# Side-chain swaps in a minibinder

The target is a carboxypeptidase regulatory-like domain-containing protein from Catalimonadaceae.

Target sequence: MMKKTLTLIAVVIMSCQNVPSASVPEADSSPIQFLKTSLQVTVRDNIGNVVEGAEVQLFTSKEDYQKETNPVGEKVYTDDKGRAKYIGLDARDYFVNVEKGDLNNFGAGIKTDSLVEKRMNKVTIIIE

Starting binder: SDEEEEKALIDYVDFIDNPMELSSETVYGLIKAIEKVLKRREESGEELPPDVKNRLEEMKQRLEEAQKIFEERLKAQQ

Predicted structure:
Amino acid sequence: MMKKTLTLIAVVIMSCQNVPSASVPEADSSPIQFLKTSLQVTVRDNIGNVVEGAEVQLFTSKEDYQKETNPVGEKVYTDDKGRAKYIGLDARDYFVNVEKGDLNNFGAGIKTDSLVEKRMNKVTIIIE
Amino acid sequence: SDEEEEKALIDYVDFIDNPMELSSETVYGLIKAIEKVLKRREESGEELPPDVKNRLEEMKQRLEEAQKIFEERLKAQQ
């Protein structure tokens, strides 16, 4: 099966006489291999509406989250769809601080799962 | 799978607000990824929904413009 898959790719390409096996780098080139690990944070209030202009910060440890020290990158503010975006993160978990006015996420939902590398990961944070 | 990778690319393309915020490596890689998906669908004969195809082609065009700007910036540093 494995060797047949590689041979099949070459055979299909050869039918056009373009020598496509040379134009398709060996089958290790996934279309997503160059994507940066990214995170979209969607912020909603406790009745489900998106929240524009919420301040979002990421931290790599609970201690940094609690002290608001050593944030990952700059503060990001949510857009008119309630979204804050981060590009070029590590494939790990992050602690998330979200605030707008008196609303915040201090009570729950402060840590992501480990991000899937080379993907756009999504999380929703409720502030209240 | 090819379908899962395709979905990941489409989600990523829709996630990008401004290609100029990306690194030149990421811009190059996204262009190649979009080309690969479009070629794969053309060869299979299974067309993408028109709106999805249009979004991919529009983003590719914007990425190519960003790539040109990145090249101009490097030249200006010499």

All structures and binding effects here are computed predictions, not experimental findings.

## Binder helices 1 and 2

Do the swaps Thr26 to Glu and Val27 to Ala make a better binder? Thr26 rests against target Lys36; Val27 has no steady contact.

Prediction: Yes, they do. Glu26 reaches target Ile87 as well as Lys36, and its charge may suit that lysine. Ala27 makes no steady contact, and binder Tyr12 loses its hydrogen bond to target Ser38. This mutant becomes the parent, the design that further swaps build on.

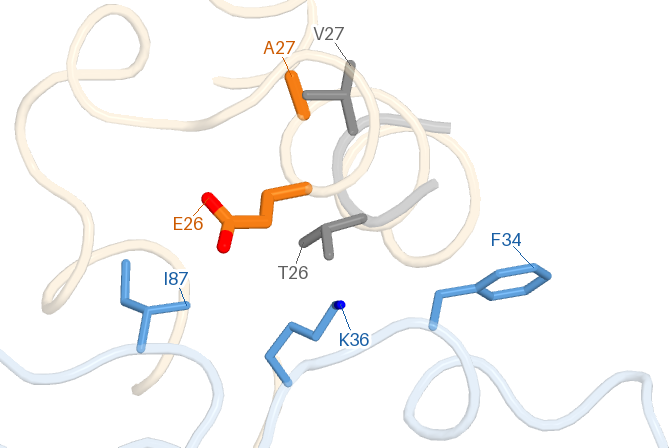
Thr26 to Glu and Val27 to Ala near target Lys36 and Ile87, with old side chains gray, new ones orange and target residues blue. Here and below, any dashes link polar atoms that lie close in one sampled model; only those that persist from model to model count as bonds in the text.

Does the mutant with Glu5 to Lys and Leu9 to Val show enhanced affinity? Glu5 hydrogen-bonds to target Ser30 and lies against Pro31 and Ile32; Leu9 grazes target Leu35.

Prediction: No, greatly diminished. No reliable bound arrangement emerges. Either the charge reversal or the shorter side chain could be responsible.

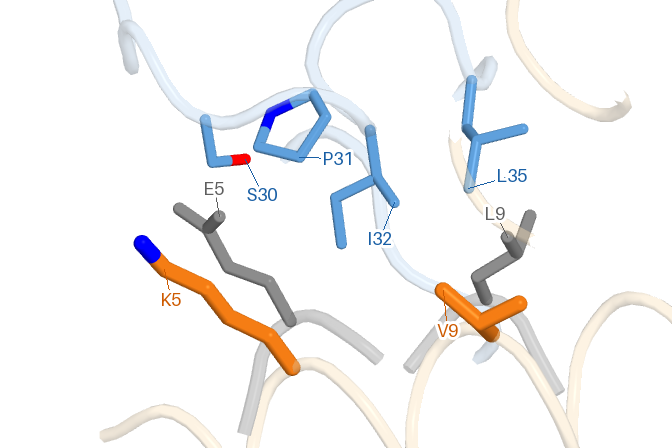
Glu5 to Lys and Leu9 to Val near target Ser30, Pro31 and Leu35.

What is the binding outcome of Lys32 to Tyr with Ala33 to Gly? Both old residues contact target Phe34, and Ala33 also meets target Pro31.

Prediction: A large improvement. Tyr32 lies against target Gln33 and Phe34 and hydrogen-bonds to Gln33, while Gly33 only brushes target Pro31. The binder shifts, settling Leu9 onto target Leu35 and restoring Tyr12's bond to target Ser38. The ring and the freed space may both help. This mutant is the new parent.

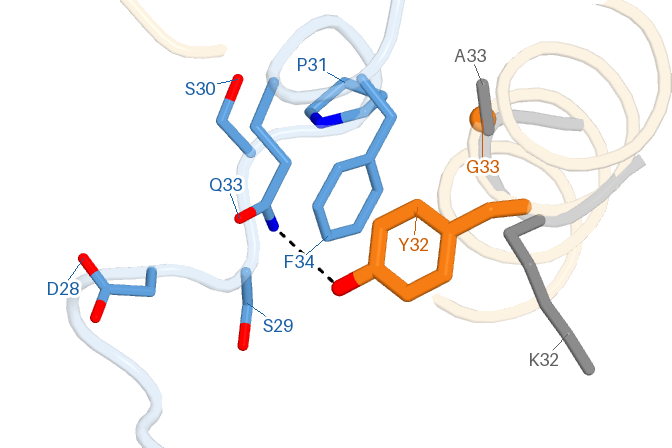
Lys32 to Tyr and Ala33 to Gly near target Pro31, Gln33 and Phe34, with the old binder laid onto the new pose.

Do Tyr28 to Lys and Gln67 to Glu leave binding intact? Tyr28 touches target Ile9; Gln67, in helix 3, has no steady partner.

Prediction: Yes, essentially untouched. Neither new residue holds a target contact, so the one with Ile9 appears dispensable. The parent stays.

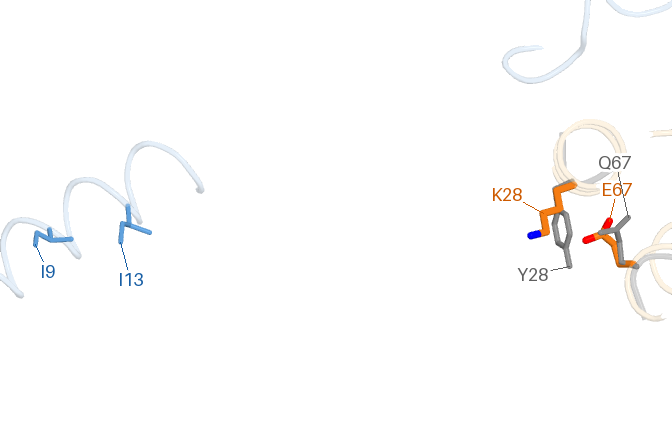
Tyr28 to Lys and Gln67 to Glu, shown with target Ile9 and Ile13.

Do Tyr28 to Phe and Gly33 to Ala improve the binder? Tyr28 meets target Ile9, and Gly33 skims target Pro31.

Prediction: No, they make it far worse. Phe28 loses Ile9, and Ala33 presses on Pro31. The binder moves, parting Leu9 from target Leu35 and Tyr12 from target Ser38. Since position 28 tolerates lysine, the added methyl at 33 is the likelier cause.

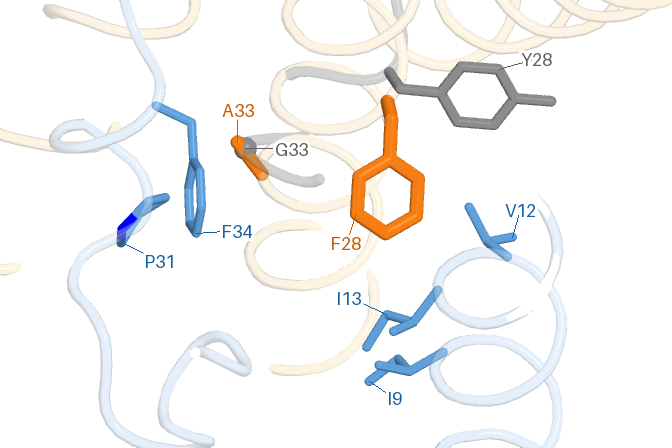
Tyr28 to Phe and Gly33 to Ala near target Ile9, Pro31 and Phe34.

## Around target Leu35

Does Leu9 to Val with Glu71 to Gln enhance affinity over the parent? Leu9 sits on target Leu35; Glu71 has no steady contact.

Prediction: No, it is sharply diminished. Val9 misses Leu35 and only grazes target Pro31, the binder shifts, and Gln71 finds no partner. Valine is probably too short, and it suits helices less well than leucine.

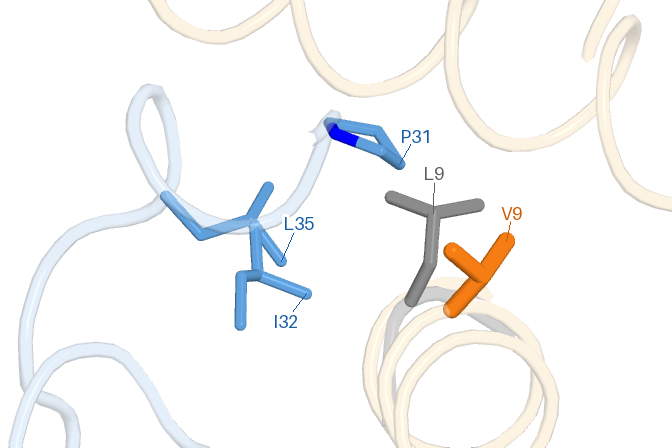
Leu9 to Val near target Pro31, Ile32 and Leu35.

What happens to binding with Leu9 to Asp and Leu74 to Glu? Leu9 covers target Leu35, while Leu74, in helix 3, makes no lasting contact.

Prediction: A large reduction, with no dependable pose. A charge beside hydrophobic Leu35 is plausibly costly, though the swap at 74 could also disturb the binder's fold.

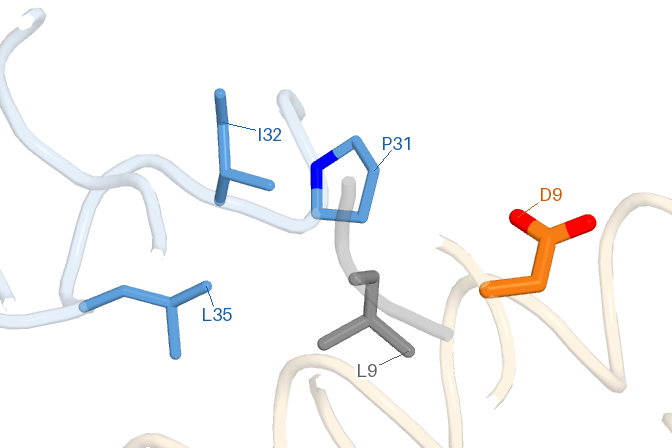
Leu9 to Asp near target Pro31 and Leu35, with the mutant laid onto the parent's pose.

Is binding intact after Tyr12 to Trp and Leu74 to Asn? Tyr12 nestles among target Leu35, Ser38, Arg119 and Met120, hydrogen-bonding to Ser38 and the target's Lys36 backbone. Leu74 has no steady partner.

Prediction: No, it is severely impaired, and the binder's placement is uncertain. Tryptophan is bulkier and lacks tyrosine's hydroxyl, so it may not fit this polar-edged site. Asn74 may contribute too.

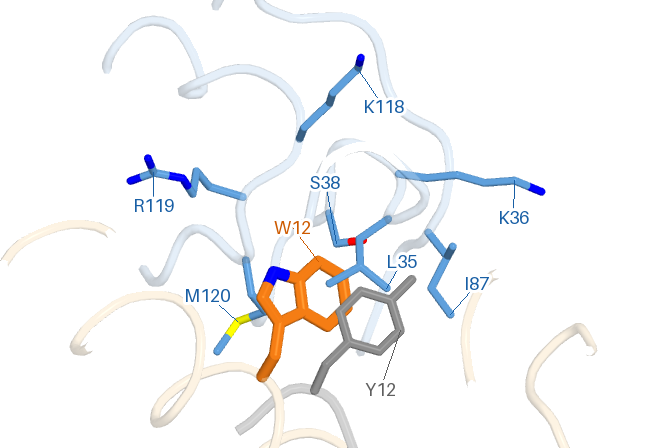
Tyr12 to Trp among target Leu35, Lys36, Ser38, Arg119 and Met120.

## The aromatic positions and their neighbours

Do Leu22 to Ile and Tyr32 to Glu make a better binder? Leu22, in a loop, brushes target Ile87; Tyr32 engages target Gln33 and Phe34.

Prediction: No, a much worse one. Ile22 keeps the light touch, while Glu32 retains Phe34 but loses Gln33 and its hydrogen bond. That points toward the missing tyrosine.

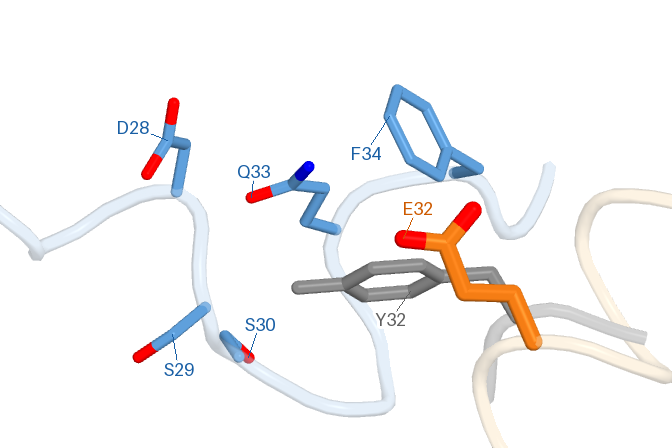
Tyr32 to Glu near target Gln33 and Phe34.

Does the mutant with Tyr12 to His and Gly33 to Gln bind more tightly? Tyr12 bonds to target Lys36 and Ser38; Gly33 lies just off target Pro31.

Prediction: No, far more weakly, with no trustworthy pose. Histidine may fall short of tyrosine's partners, and glutamine may crowd Pro31.

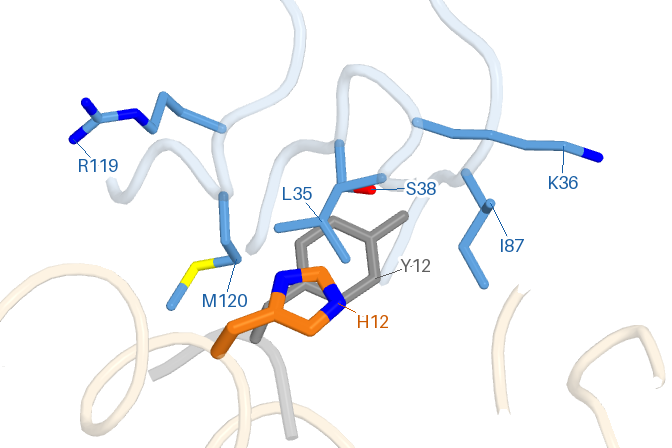
Tyr12 to His near target Leu35, Lys36 and Ser38.

What is the binding outcome of Ala8 to Ile with Val37 to Phe? Ala8 touches target Arg119, and Val37 touches target Pro31.

Prediction: A reduction. Both contacts persist and Ile8 adds target Ile32, but binder Tyr12 loses its packing against target Ser38 and Met120. The extra bulk may unseat that tyrosine.

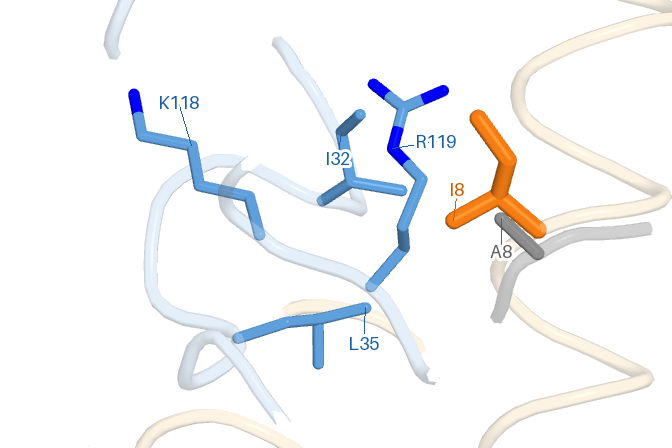
Ala8 to Ile near target Ile32 and Arg119.

Do Tyr12 to Gly and Glu25 to Gln leave binding intact? Tyr12 fills the space between target Leu35 and Met120; Glu25 forms a salt bridge with target Lys36.

Prediction: No, they impair it badly, leaving no convincing pose. Glycine removes the ring and can loosen a helix, while neutral glutamine cannot form the salt bridge. Both losses may matter.

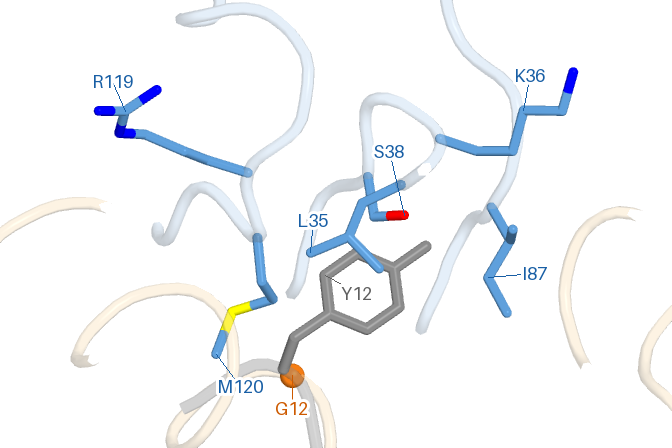
Tyr12 to Gly near target Leu35, Ser38 and Met120, with the mutant laid onto the parent's pose.

Is the binder better with Ser24 to Ala and Arg40 to Gln? Ser24 has no steady contact; Arg40 skims target Ser29, Ser30 and Pro31.

Prediction: No, it is about the same. Ala24 remains unengaged, and Gln40 brushes target Ser29 and Pro31. Both positions seem peripheral, and the parent stays.

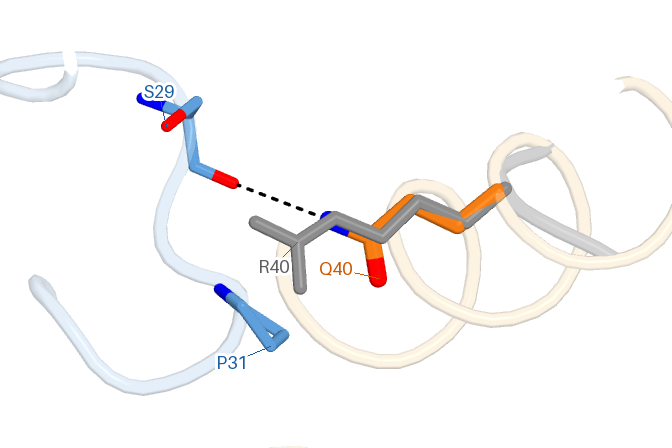
Arg40 to Gln near target Ser29 and Pro31, with the old binder laid onto the new pose.

Do Glu5 to Ile and Phe15 to Leu enhance affinity? Glu5 bonds to target Ser30. Phe15 spreads over target Ser38, Leu39, Gln40, Lys85, Ile87 and Met120, its backbone hydrogen-bonding to Lys85.

Prediction: No, it is greatly diminished, and no pose is reliable. Leucine probably covers these strands less well than a flat ring, and isoleucine's side chain cannot bond to Ser30.

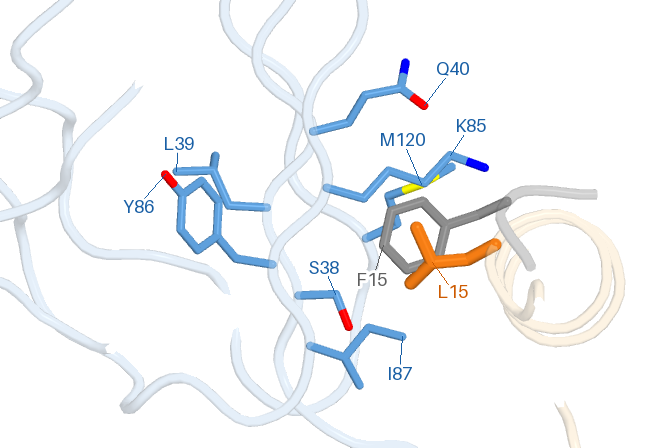
Phe15 to Leu near target Ser38, Gln40, Lys85, Ile87 and Met120.

## Beside target Pro31

How does binding respond to Leu9 to Lys with Lys36 to Leu? Leu9 contacts target Leu35; the binder's Lys36 rests on target Ser29 and Pro31.

Prediction: A large reduction, without a dependable bound arrangement. Putting a charge against Leu35 is a plausible cause, although the swap at 36 cannot be excluded.

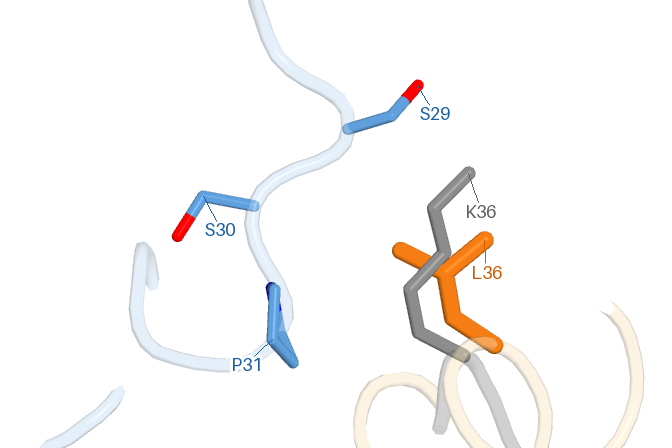
Lys36 to Leu near target Ser29 and Pro31, with the mutant laid onto the parent's pose.

Does binding stay intact with Lys36 to Trp and Arg40 to Val? Both binder residues lie by target Ser29 and Pro31, Arg40 only loosely.

Prediction: Yes, essentially unchanged. The binder shifts, and Trp36 covers target Pro25, Ser29, Ser30 and Pro31, hydrogen-bonding to Ser29. Val40 also meets Pro25. The contacts do not explain why this brings no gain, and the parent stays.

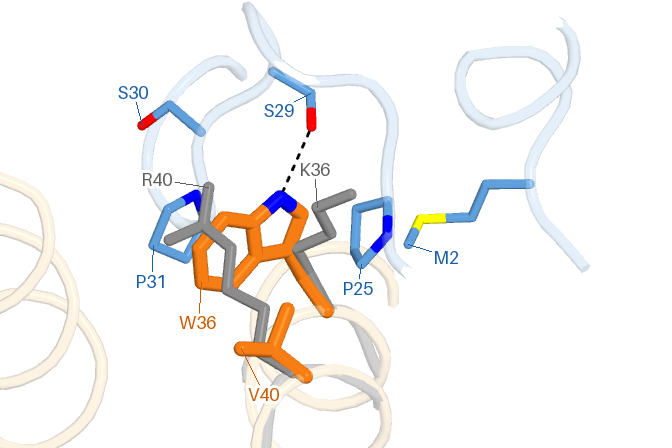
Lys36 to Trp and Arg40 to Val near target Pro25, Ser29 and Pro31, with the old binder laid onto the new pose.

Do Leu9 to Phe and Gly33 to Ala make a better binder? Leu9 leans on target Leu35, and Gly33 grazes target Pro31.

Prediction: No, a far worse one. Phe9 contacts target Leu35 and Pro31, and Ala33 contacts target Pro31 and Phe34. However, the binder shifts and Tyr12 leaves target Ser38, suggesting that the larger side chains wedge it out of place.

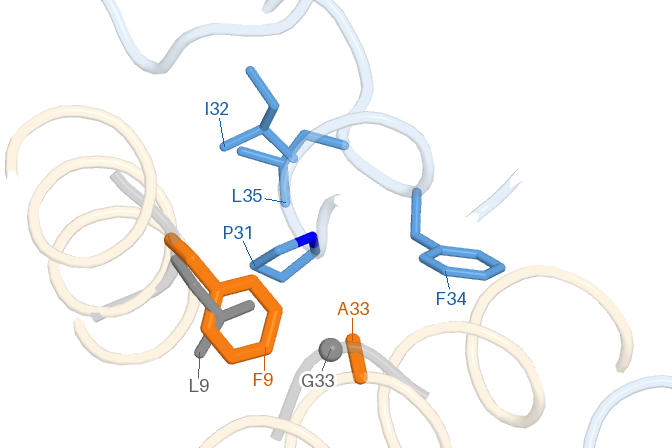
Leu9 to Phe and Gly33 to Ala near target Pro31, Phe34 and Leu35, with the old binder laid onto the new pose.

Does Tyr32 to Trp with Gly33 to Glu enhance affinity over the parent? Tyr32 holds target Gln33 and Phe34; Gly33 brushes target Pro31.

Prediction: No, it is greatly diminished. Trp32 finds no steady contact, and Glu33 meets target Ile32. The displaced binder loses Leu9's contact with target Leu35 and Tyr12's bond to target Ser38. Crowding at 33 may compound the loss of tyrosine.

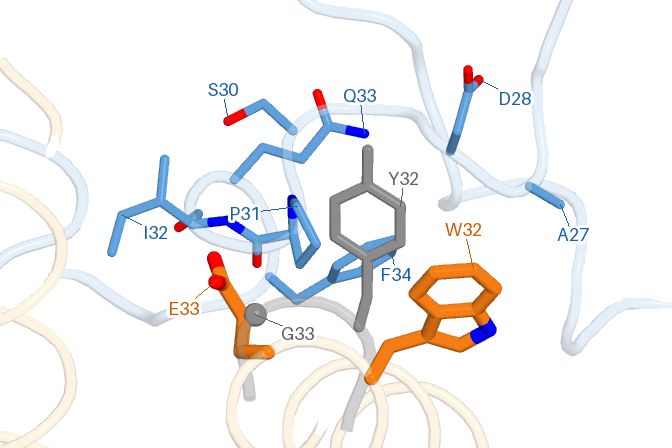
Tyr32 to Trp and Gly33 to Glu near target Pro31, Ile32, Gln33 and Phe34.

## What this target wants

The best design carries Thr26 to Glu, Val27 to Ala, Lys32 to Tyr and Ala33 to Gly. It is predicted to bind far better than the starting binder, with a confidently modelled interface.

Final binder: SDEEEEKALIDYVDFIDNPMELSSEEAYGLIYGIEKVLKRREESGEELPPDVKNRLEEMKQRLEEAQKIFEERLKAQQ

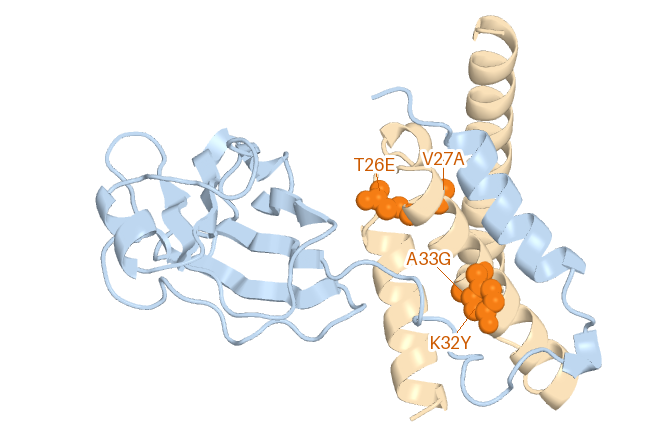
The final complex, with the target pale blue, the binder pale orange and the changed side chains as orange spheres.

Because the swaps come in pairs, each position's role is inferred. On helix 1, the predictions favor leucine at 9 against target Leu35, tyrosine at 12 bonding to target Ser38 and the Lys36 backbone, and phenylalanine at 15 across the target's strands. They also favor keeping Glu5 by target Ser30.

On helix 2, they favor glutamates at 25 and 26 beside target Lys36, tyrosine at 32 against target Gln33 and Phe34, and glycine at 33 to leave room for target Pro31. Binder positions 24, 28, 36, 40 and 67 tolerate at least some change.

The predictions disfavor a charged, shorter or bulkier residue at 9, replacing the rings at 12, 15 or 32, any side chain at 33, and enlarging 8 and 37 together. Extra contacts appear to be a poor trade when they pull binder Leu9 or Tyr12 out of place.